The target was the SCP2 sterol-binding domain-containing protein from an Anaerolineales bacterium.

Target sequence: MAFFRTTKQLYVVVEQLFFRIMEEDARAGEAMASSRMLVHMQTTEPEGLIVINGRVQPVRFLFGVNESSPDLQVTLSGDALHQILLGELGLRQAMSLKQLQVKGPIFKMMLLLPLFQHTQRIYPTILREQGLR

Starting minibinder: SEEEEEKILEKFDIVEDFITRFEELEKKSKNPSALTKAFAKALRYMLLDKSDDVEKELDEMENSIKDPEDKKIFKEFLDIFREAAKEIKKIKKQ

Predicted complex (target, then binder):
């Protein structure tokens, strides 16, 4: 059974996580704004769309709303995302194992690394706040 | 291709190391805002294969730093940036 049972649950968790990171980590915010990238994260099980819009300042996060013309489109399952956010599966490893599929200039995935570097520290707290631990 | 995937994965290792080493410097800094902005720009330019284009600007930022300890930390940042950029360039020649 998938860790996130509904798309709404997925969106709430990820939104809380990203806002918490942006509050606590100026480095992540500066890197994302400097990237000037718009990223689509398409999930399966549950199906969802998470948009990271680094083309604006401050960076915007959108959930279930499609902004066209992404620079980078990534596809992964909800379980793969969960493991990445826990730090149990690295982005490099996820790509190598085909658990994360990328369309677009794949090298630019590395501009996302500052956003995801601290997730393993913060994400367990978000899960507890949402009653998912 | 498998060869292209391996080159990308090697670049991930270099970039992860650069970010980790930067984090250690950020912890030492009394005024991390300037250092963080330099990091974000350096990372972007390095990944766009434009690291040479940003070096002069980073040197100018270093020269404008008056506090000796912050200036020392910025020099250490420049060293790790140049090291990472050099390693990235080696992979592209292959």
């Amino acid at each position: 059974m998938a860790f996130f049972r509904t798309t709404k649950q997925l969106y709430v968790v990820v939104e809380q996580l990203f806002f918490r990171i942006m509050e606590e980590d100026a480095r992540a915010g500066e890197a994302m704004a400097s990237s000037r990238m718009l990223v689509h994260m398409q999930t399966t099980e549950p199906e969802g769309l998470i948009v990271i819009n680094g083309r604006v300042q401050p960076v915007r996060f959108l959930f279930g709303v499609n902004e066209s013309s992404p620079d980078l489109q990534v596809t992964l399952s909800g379980d793969a995302l969960h493991q990445i956010l826990l730090g149990e599966l690295g982005l490099r490893q996820a790509m190598s194992l085909k658990q994360l599929q990328v369309k677009g200039p794949i090298f630019k995935m590395m501009l996302l690394l500052p956003l995801f570097q601290h997730t393993q520290r913060i994400y367990p707290t978000i899960l507890r706040e949402q009653g998912l631990r | 291709s498998e060869e292209e995937e391996e080159k990308i994965l090697e670049k991930f290792d270099i970039v992860e190391d650069f970010i980790t080493r930067f984090e250690e410097l950020e912890k030492k800094s009394k005024n991390p805002s300037a250092l963080t902005k330099a990091f974000a720009k350096a990372l972007r330019y390095m990944l766009l294969d434009k690291s040479d284009d940003v070096e002069k600007e980073l040197d100018e930022m270093e020269n404008s730093i008056k506090d000796p300890e912050d200036k020392k930390i910025f020099k250490e940042f420049l060293d790790i940036f140049r090291e990472a950029a050099k390693e990235i360039k080696k992979i592209k020649k292959q």

All structures and effects reported here were computed predictions, not measurements.

## Step 1: D13Y, K37R and L43V

Three swaps were made together. Binder D13 had formed a salt bridge with target R92, binder K37 had grazed target E30, and binder L43 had rested against target L111 and P114. Given all three, the binder was predicted to bind far worse, and the starting design remained the reference. No reliable pose emerged. Losing the salt bridge or shortening a hydrophobic contact could have been responsible, but the effects were not separable.

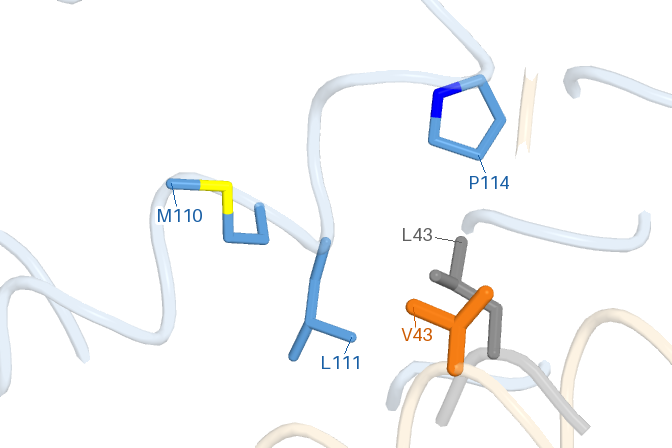
Binder swap L43V, with the old side chain in gray, the new one in orange, and target M110, L111 and P114 in blue. Dashes in these pictures mark polar contacts in a single prediction; the text counts only contacts that most of the models share.

## Step 2: L47R

L47R replaced a binder leucine that lay against target F107, M110 and L111. With this swap, predicted affinity fell, and the leucine was retained. The variant could not be placed with confidence; a charged side chain probably suited this nonpolar patch poorly.

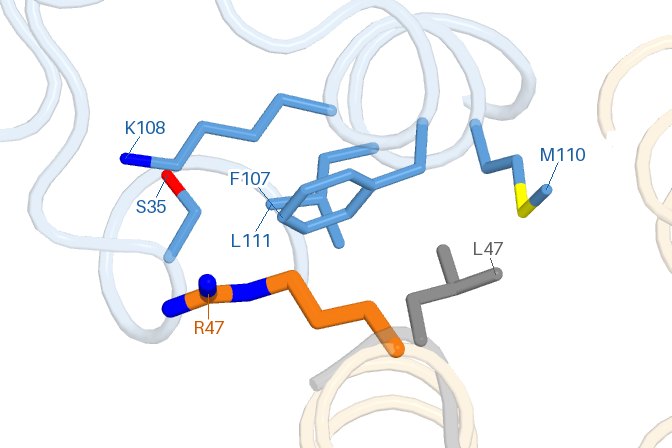
Binder swap L47R near target F107, K108, M110 and L111.

## Step 3: L9M, I19Y and L47F

Before these swaps, binder L9 had touched target R92 and hydrogen-bonded to it through the backbone. Binder I19 had contacted target L113 and P114, and binder L47 the patch around target M110. The triple variant was expected to bind more weakly than the reference and was set aside. Its pose was uncertain. Two new aromatic rings may have crowded the interface, although no single swap could be blamed.

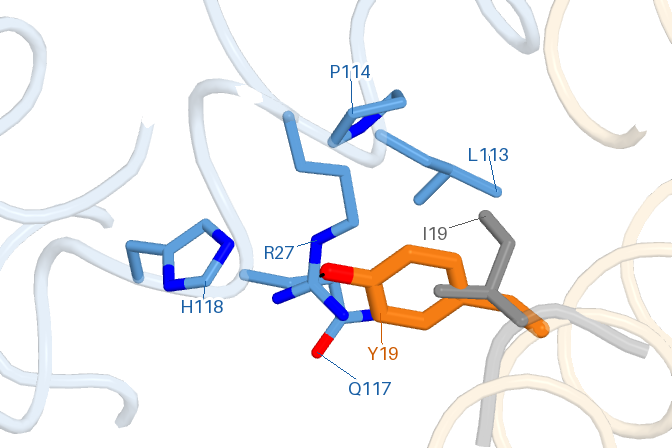
Binder swap I19Y near target L113, P114, Q117 and H118.

## Step 4: I8L

Binder I8, which touched target I106, was exchanged for its isomer leucine. The swap seemed to do little to predicted binding and was not adopted. The leucine reached both I106 and F107 of the target, while binder E23 stopped packing against target R27.

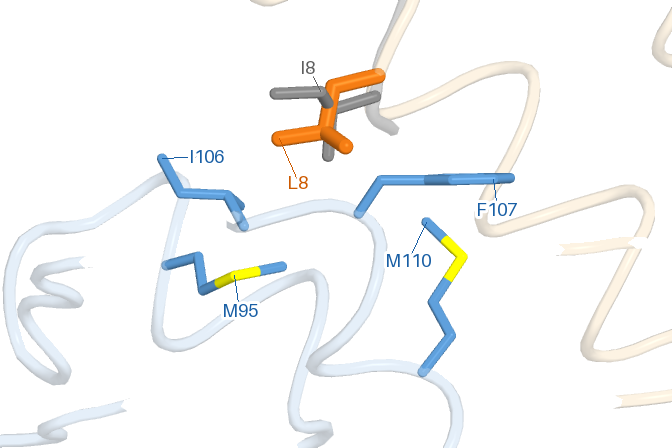
Binder swap I8L beside target I106 and F107.

## Step 5: I8V

I8V trimmed one carbon from the same binder side chain next to target I106. In short, binding was predicted to be about the same, and the reference stood. Valine still reached that residue, although binder L47 lost contact with target F107. Position 8 thus appeared tolerant of modest changes in aliphatic shape.

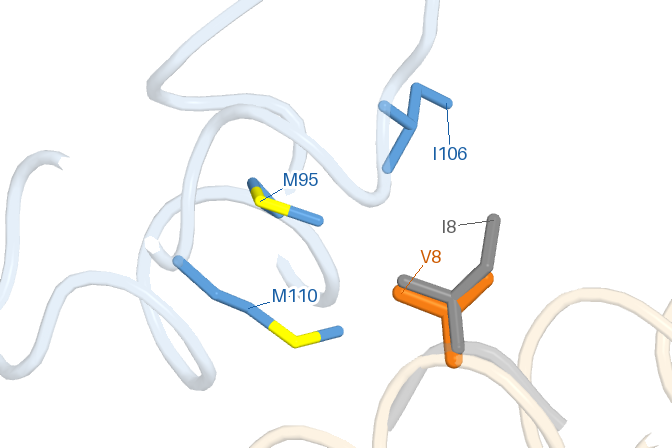
Binder swap I8V with target M95, I106 and M110.

## Step 6: F12N

Binder F12, nestled among target R92, M95, M109, M110 and L113, was changed to asparagine. Given this swap, the binder was expected to bind far worse, so phenylalanine stayed. No dependable pose was obtained. A small polar amide presumably could not replace a broad ring in this methionine-rich site.

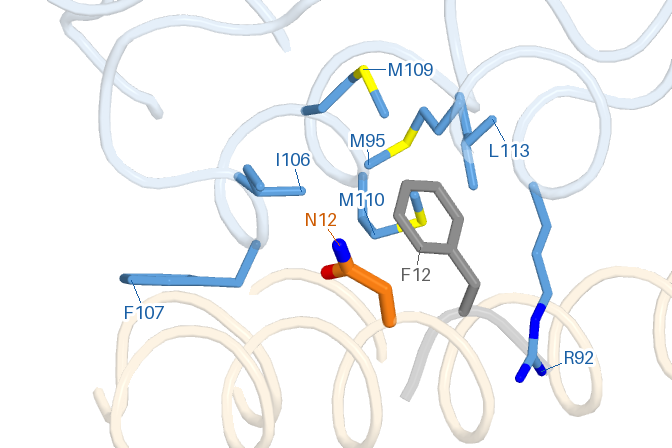
Binder swap F12N among target R92, M95, M109, M110 and L113.

## Step 7: E23Y

E23Y removed a binder glutamate that lay against target R27 and H118 and formed a salt bridge with the arginine. Through this swap, computed affinity dropped, and the variant was discarded. Its placement was unresolved, but losing the negative charge facing target R27 was a plausible cause.

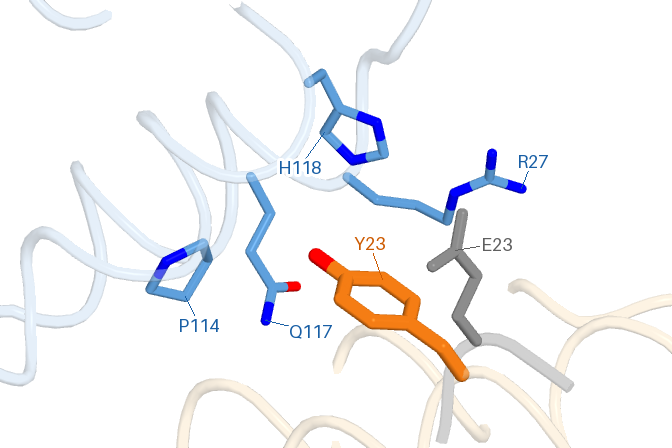
Binder swap E23Y near target R27, Q117 and H118.

## Step 8: L9N, E23D and R44K

These swaps altered binder L9, beside target R92; binder E23, paired with target R27; and binder R44, which touched target S34 and S35 and hydrogen-bonded to the backbone of the former. The variant was expected to bind far more tightly than the reference and took its place, carrying all three swaps forward.

Binder N9 kept the backbone hydrogen bond and binder D23 the salt bridge, each without the earlier packing, while binder K44 only brushed target S34. Binder E16 gained a salt bridge with target R92, binder E26 approached the like-charged target D25, and binder L47 lost target F107. The added salt bridge may have helped, but the contacts did not clearly explain so large a gain or single out one swap.

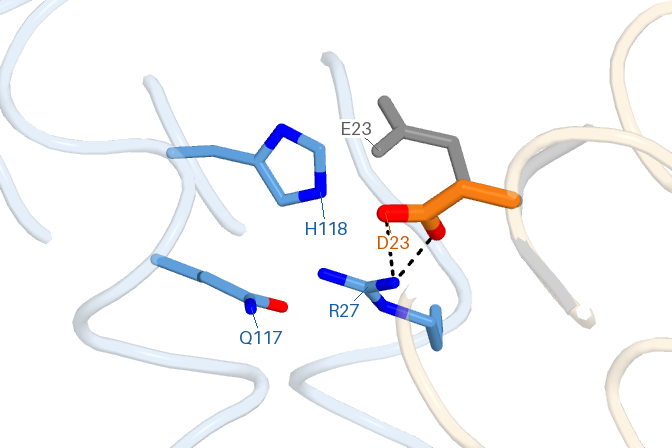
Binder swap E23D with target R27, Q117 and H118.

## Step 9: I19Y

I19Y was now made alone, at a binder residue that contacted target L113, P114 and Q117. The swap seemed to hurt predicted binding severely and was rejected. Tyrosine touched target R27, P114, Q117 and H118, hydrogen-bonding to the last, and binder E26 gained a salt bridge with target R27. However, binder positions 12 and 19 both lost target L113, and binder F39 lost target R27. The ring probably disturbed packing that mattered more than the new polar bonds.

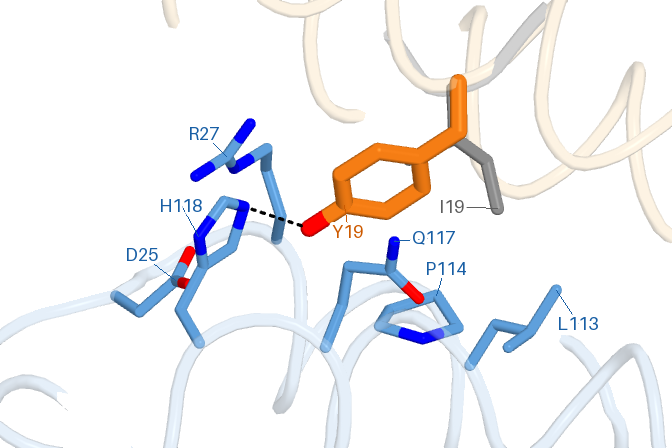
Binder swap I19Y among target R27, L113, P114, Q117 and H118.

## Step 10: A40W

Binder A40, which sat against target E30, became tryptophan. In brief, the prediction was weaker binding, and alanine was kept. The indole reached target A31, P114 and L115, but binder F22 parted from target R27 and binder T36 from target A26. Accommodating the large ring apparently shifted the binder.

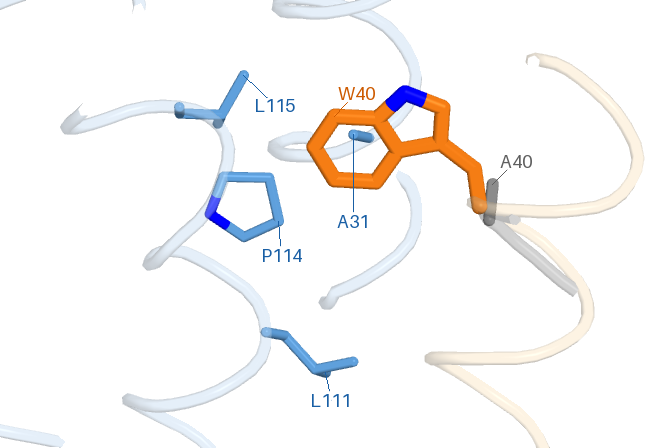
Binder swap A40W, with the old binder overlaid on the new pose, near target A31, L111, P114 and L115.

## Step 11: F12H

Histidine replaced binder F12, then in contact with target R92, M95, M110 and L113. Given F12H, the binder was predicted to bind far worse, leaving the reference unchanged. As with asparagine, no trustworthy pose resulted. A smaller, more polar ring appeared insufficient, suggesting that the site needed hydrophobic bulk.

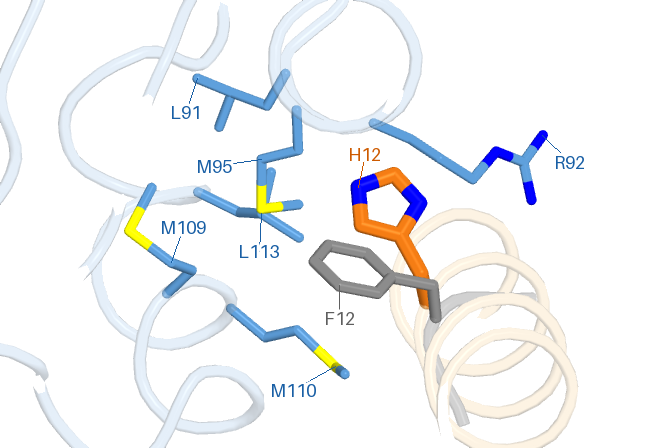
Binder swap F12H among target R92, M95, M109, M110 and L113.

## Step 12: L47V

L47V shortened a binder side chain resting on target M110 and L111. With this swap, predicted affinity rose, and the variant became the reference. Valine kept both contacts and recovered target F107. Binder F12 also regained target M109, while binder I8 left target I106. A compact nonpolar residue may have let the binder settle better on the patch where arginine had fared poorly.

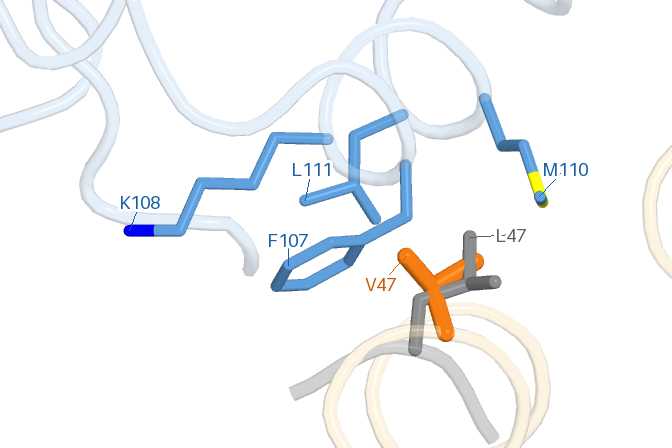
Binder swap L47V beside target F107, M110 and L111.

## Step 13: T36I

Binder T36, which by then touched only target R27, was changed to isoleucine. The variant was expected to bind more tightly than the reference and was carried forward. Isoleucine spanned target A26, R27 and E30. Its larger nonpolar surface probably fitted against the alanine and the carbon stems of the two charged residues.

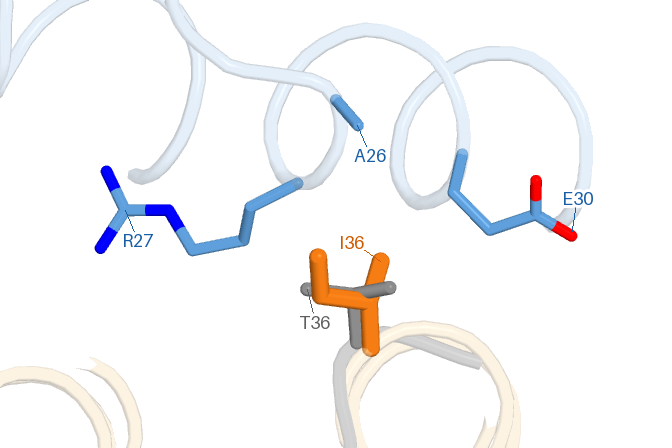
Binder swap T36I beside target A26, R27 and E30.

## Step 14: K11F, F22Q and A40H

Before these swaps, binder K11 had contacted target M110 and binder F22 target R27. Binder A40 had touched target E30 and made a backbone hydrogen bond to target S34. The combination seemed to hurt modelled binding greatly and was dropped.

Binder F11 scarcely reached target M110, binder Q22 hydrogen-bonded to target Q117, and binder H40 lay against target R27, A31 and P114. Binder I36 lost target A26 and E30. Bulk at position 40 may again have displaced neighbouring contacts, although the other swaps could have contributed.

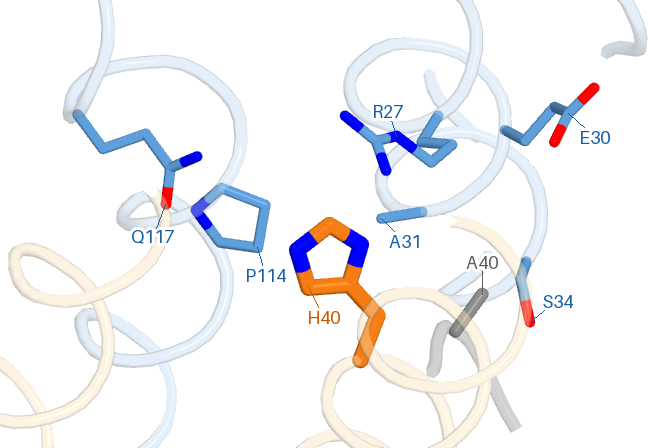
Binder swap A40H among target R27, E30, A31, S34 and P114.

## Step 15: I36M

Methionine replaced binder I36, which covered target A26, R27 and E30. Put briefly, predicted binding was worse, and isoleucine stayed. Methionine held only target R27, as threonine had just before step 13. The site therefore seemed to reward the combined size and branching of isoleucine over hydrophobicity alone.

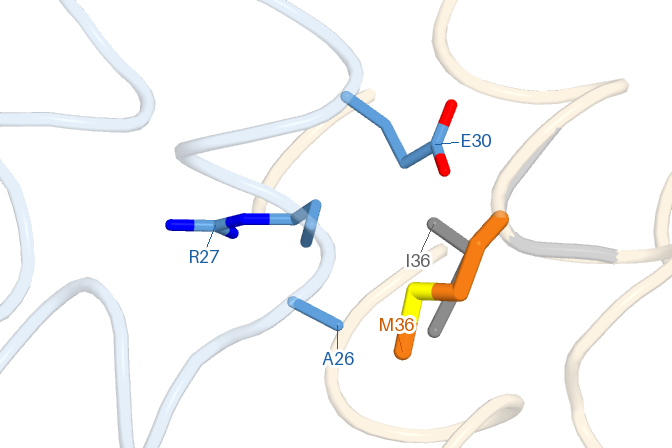
Binder swap I36M beside target A26, R27 and E30.

## Step 16: E26A

E26A removed a binder carboxylate lying close to the similarly charged target D25. Given this swap, the binder was predicted to bind about as well as before, and the reference was retained. Alanine made no persistent target contact. Any repulsion relieved was probably weak, perhaps because water screened the charges.

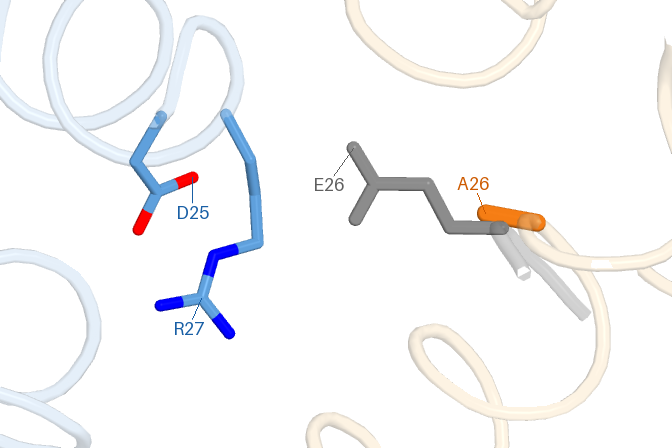
Binder swap E26A near target D25 and R27.

## Step 17: E10K

E10K reversed the charge of a binder residue with no lasting target contact. Through this swap, computed affinity held roughly steady, and it was not adopted. Lysine likewise found no partner, consistent with a position outside the interface.

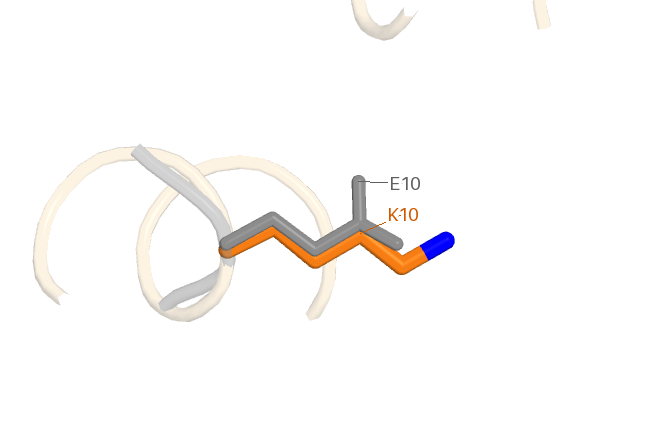
Binder swap E10K, with no target residue near enough to be drawn.

## The resulting design

The best design was that of step 13, carrying L9N, E23D, T36I, R44K and L47V. It was predicted to bind far better than the start, with a confidently modelled interface.

Final sequence: SEEEEEKINEKFDIVEDFITRFDELEKKSKNPSALIKAFAKALKYMVLDKSDDVEKELDEMENSIKDPEDKKIFKEFLDIFREAAKEIKKIKKQ

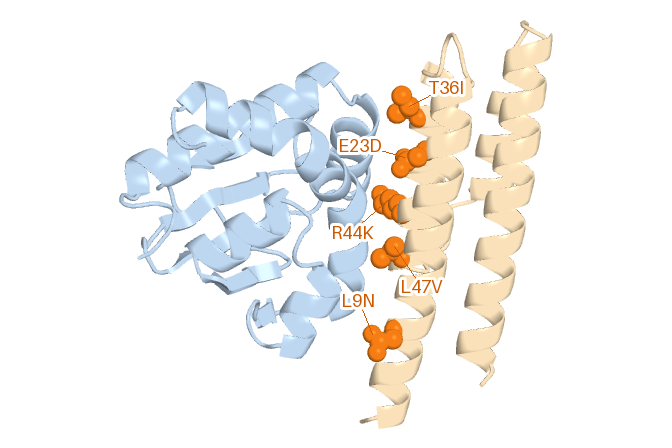
The final complex, with the target in pale blue, the binder in pale orange and side chains differing from the start as orange spheres.

The predictions favored a hydrophobic centre flanked by salt bridges. On the first binder helix, this meant phenylalanine at 12 against target M95, M109, M110 and L113, and isoleucine at 19 against target L113 and P114. Acidic binder residues at 13 and 16 paired with target R92, and another at 23 with target R27. Binder N9, D23 and K44 were favored as a set.

On the second binder helix, the preferred residues were branched isoleucine at 36, small alanine at 40 beside target E30, and compact valine at 47 against target F107, M110 and L111. Binder V15, F39, L43 and L48 added nonpolar contacts but were never varied alone. Binder positions 8, 10 and 26 tolerated the swaps tried.

The predictions argued against smaller polar residues at binder position 12, tyrosine at 19 or 23, methionine at 36, a bulky ring at 40 and arginine at 47. New contacts tended not to pay when a larger side chain disrupted the packing around it.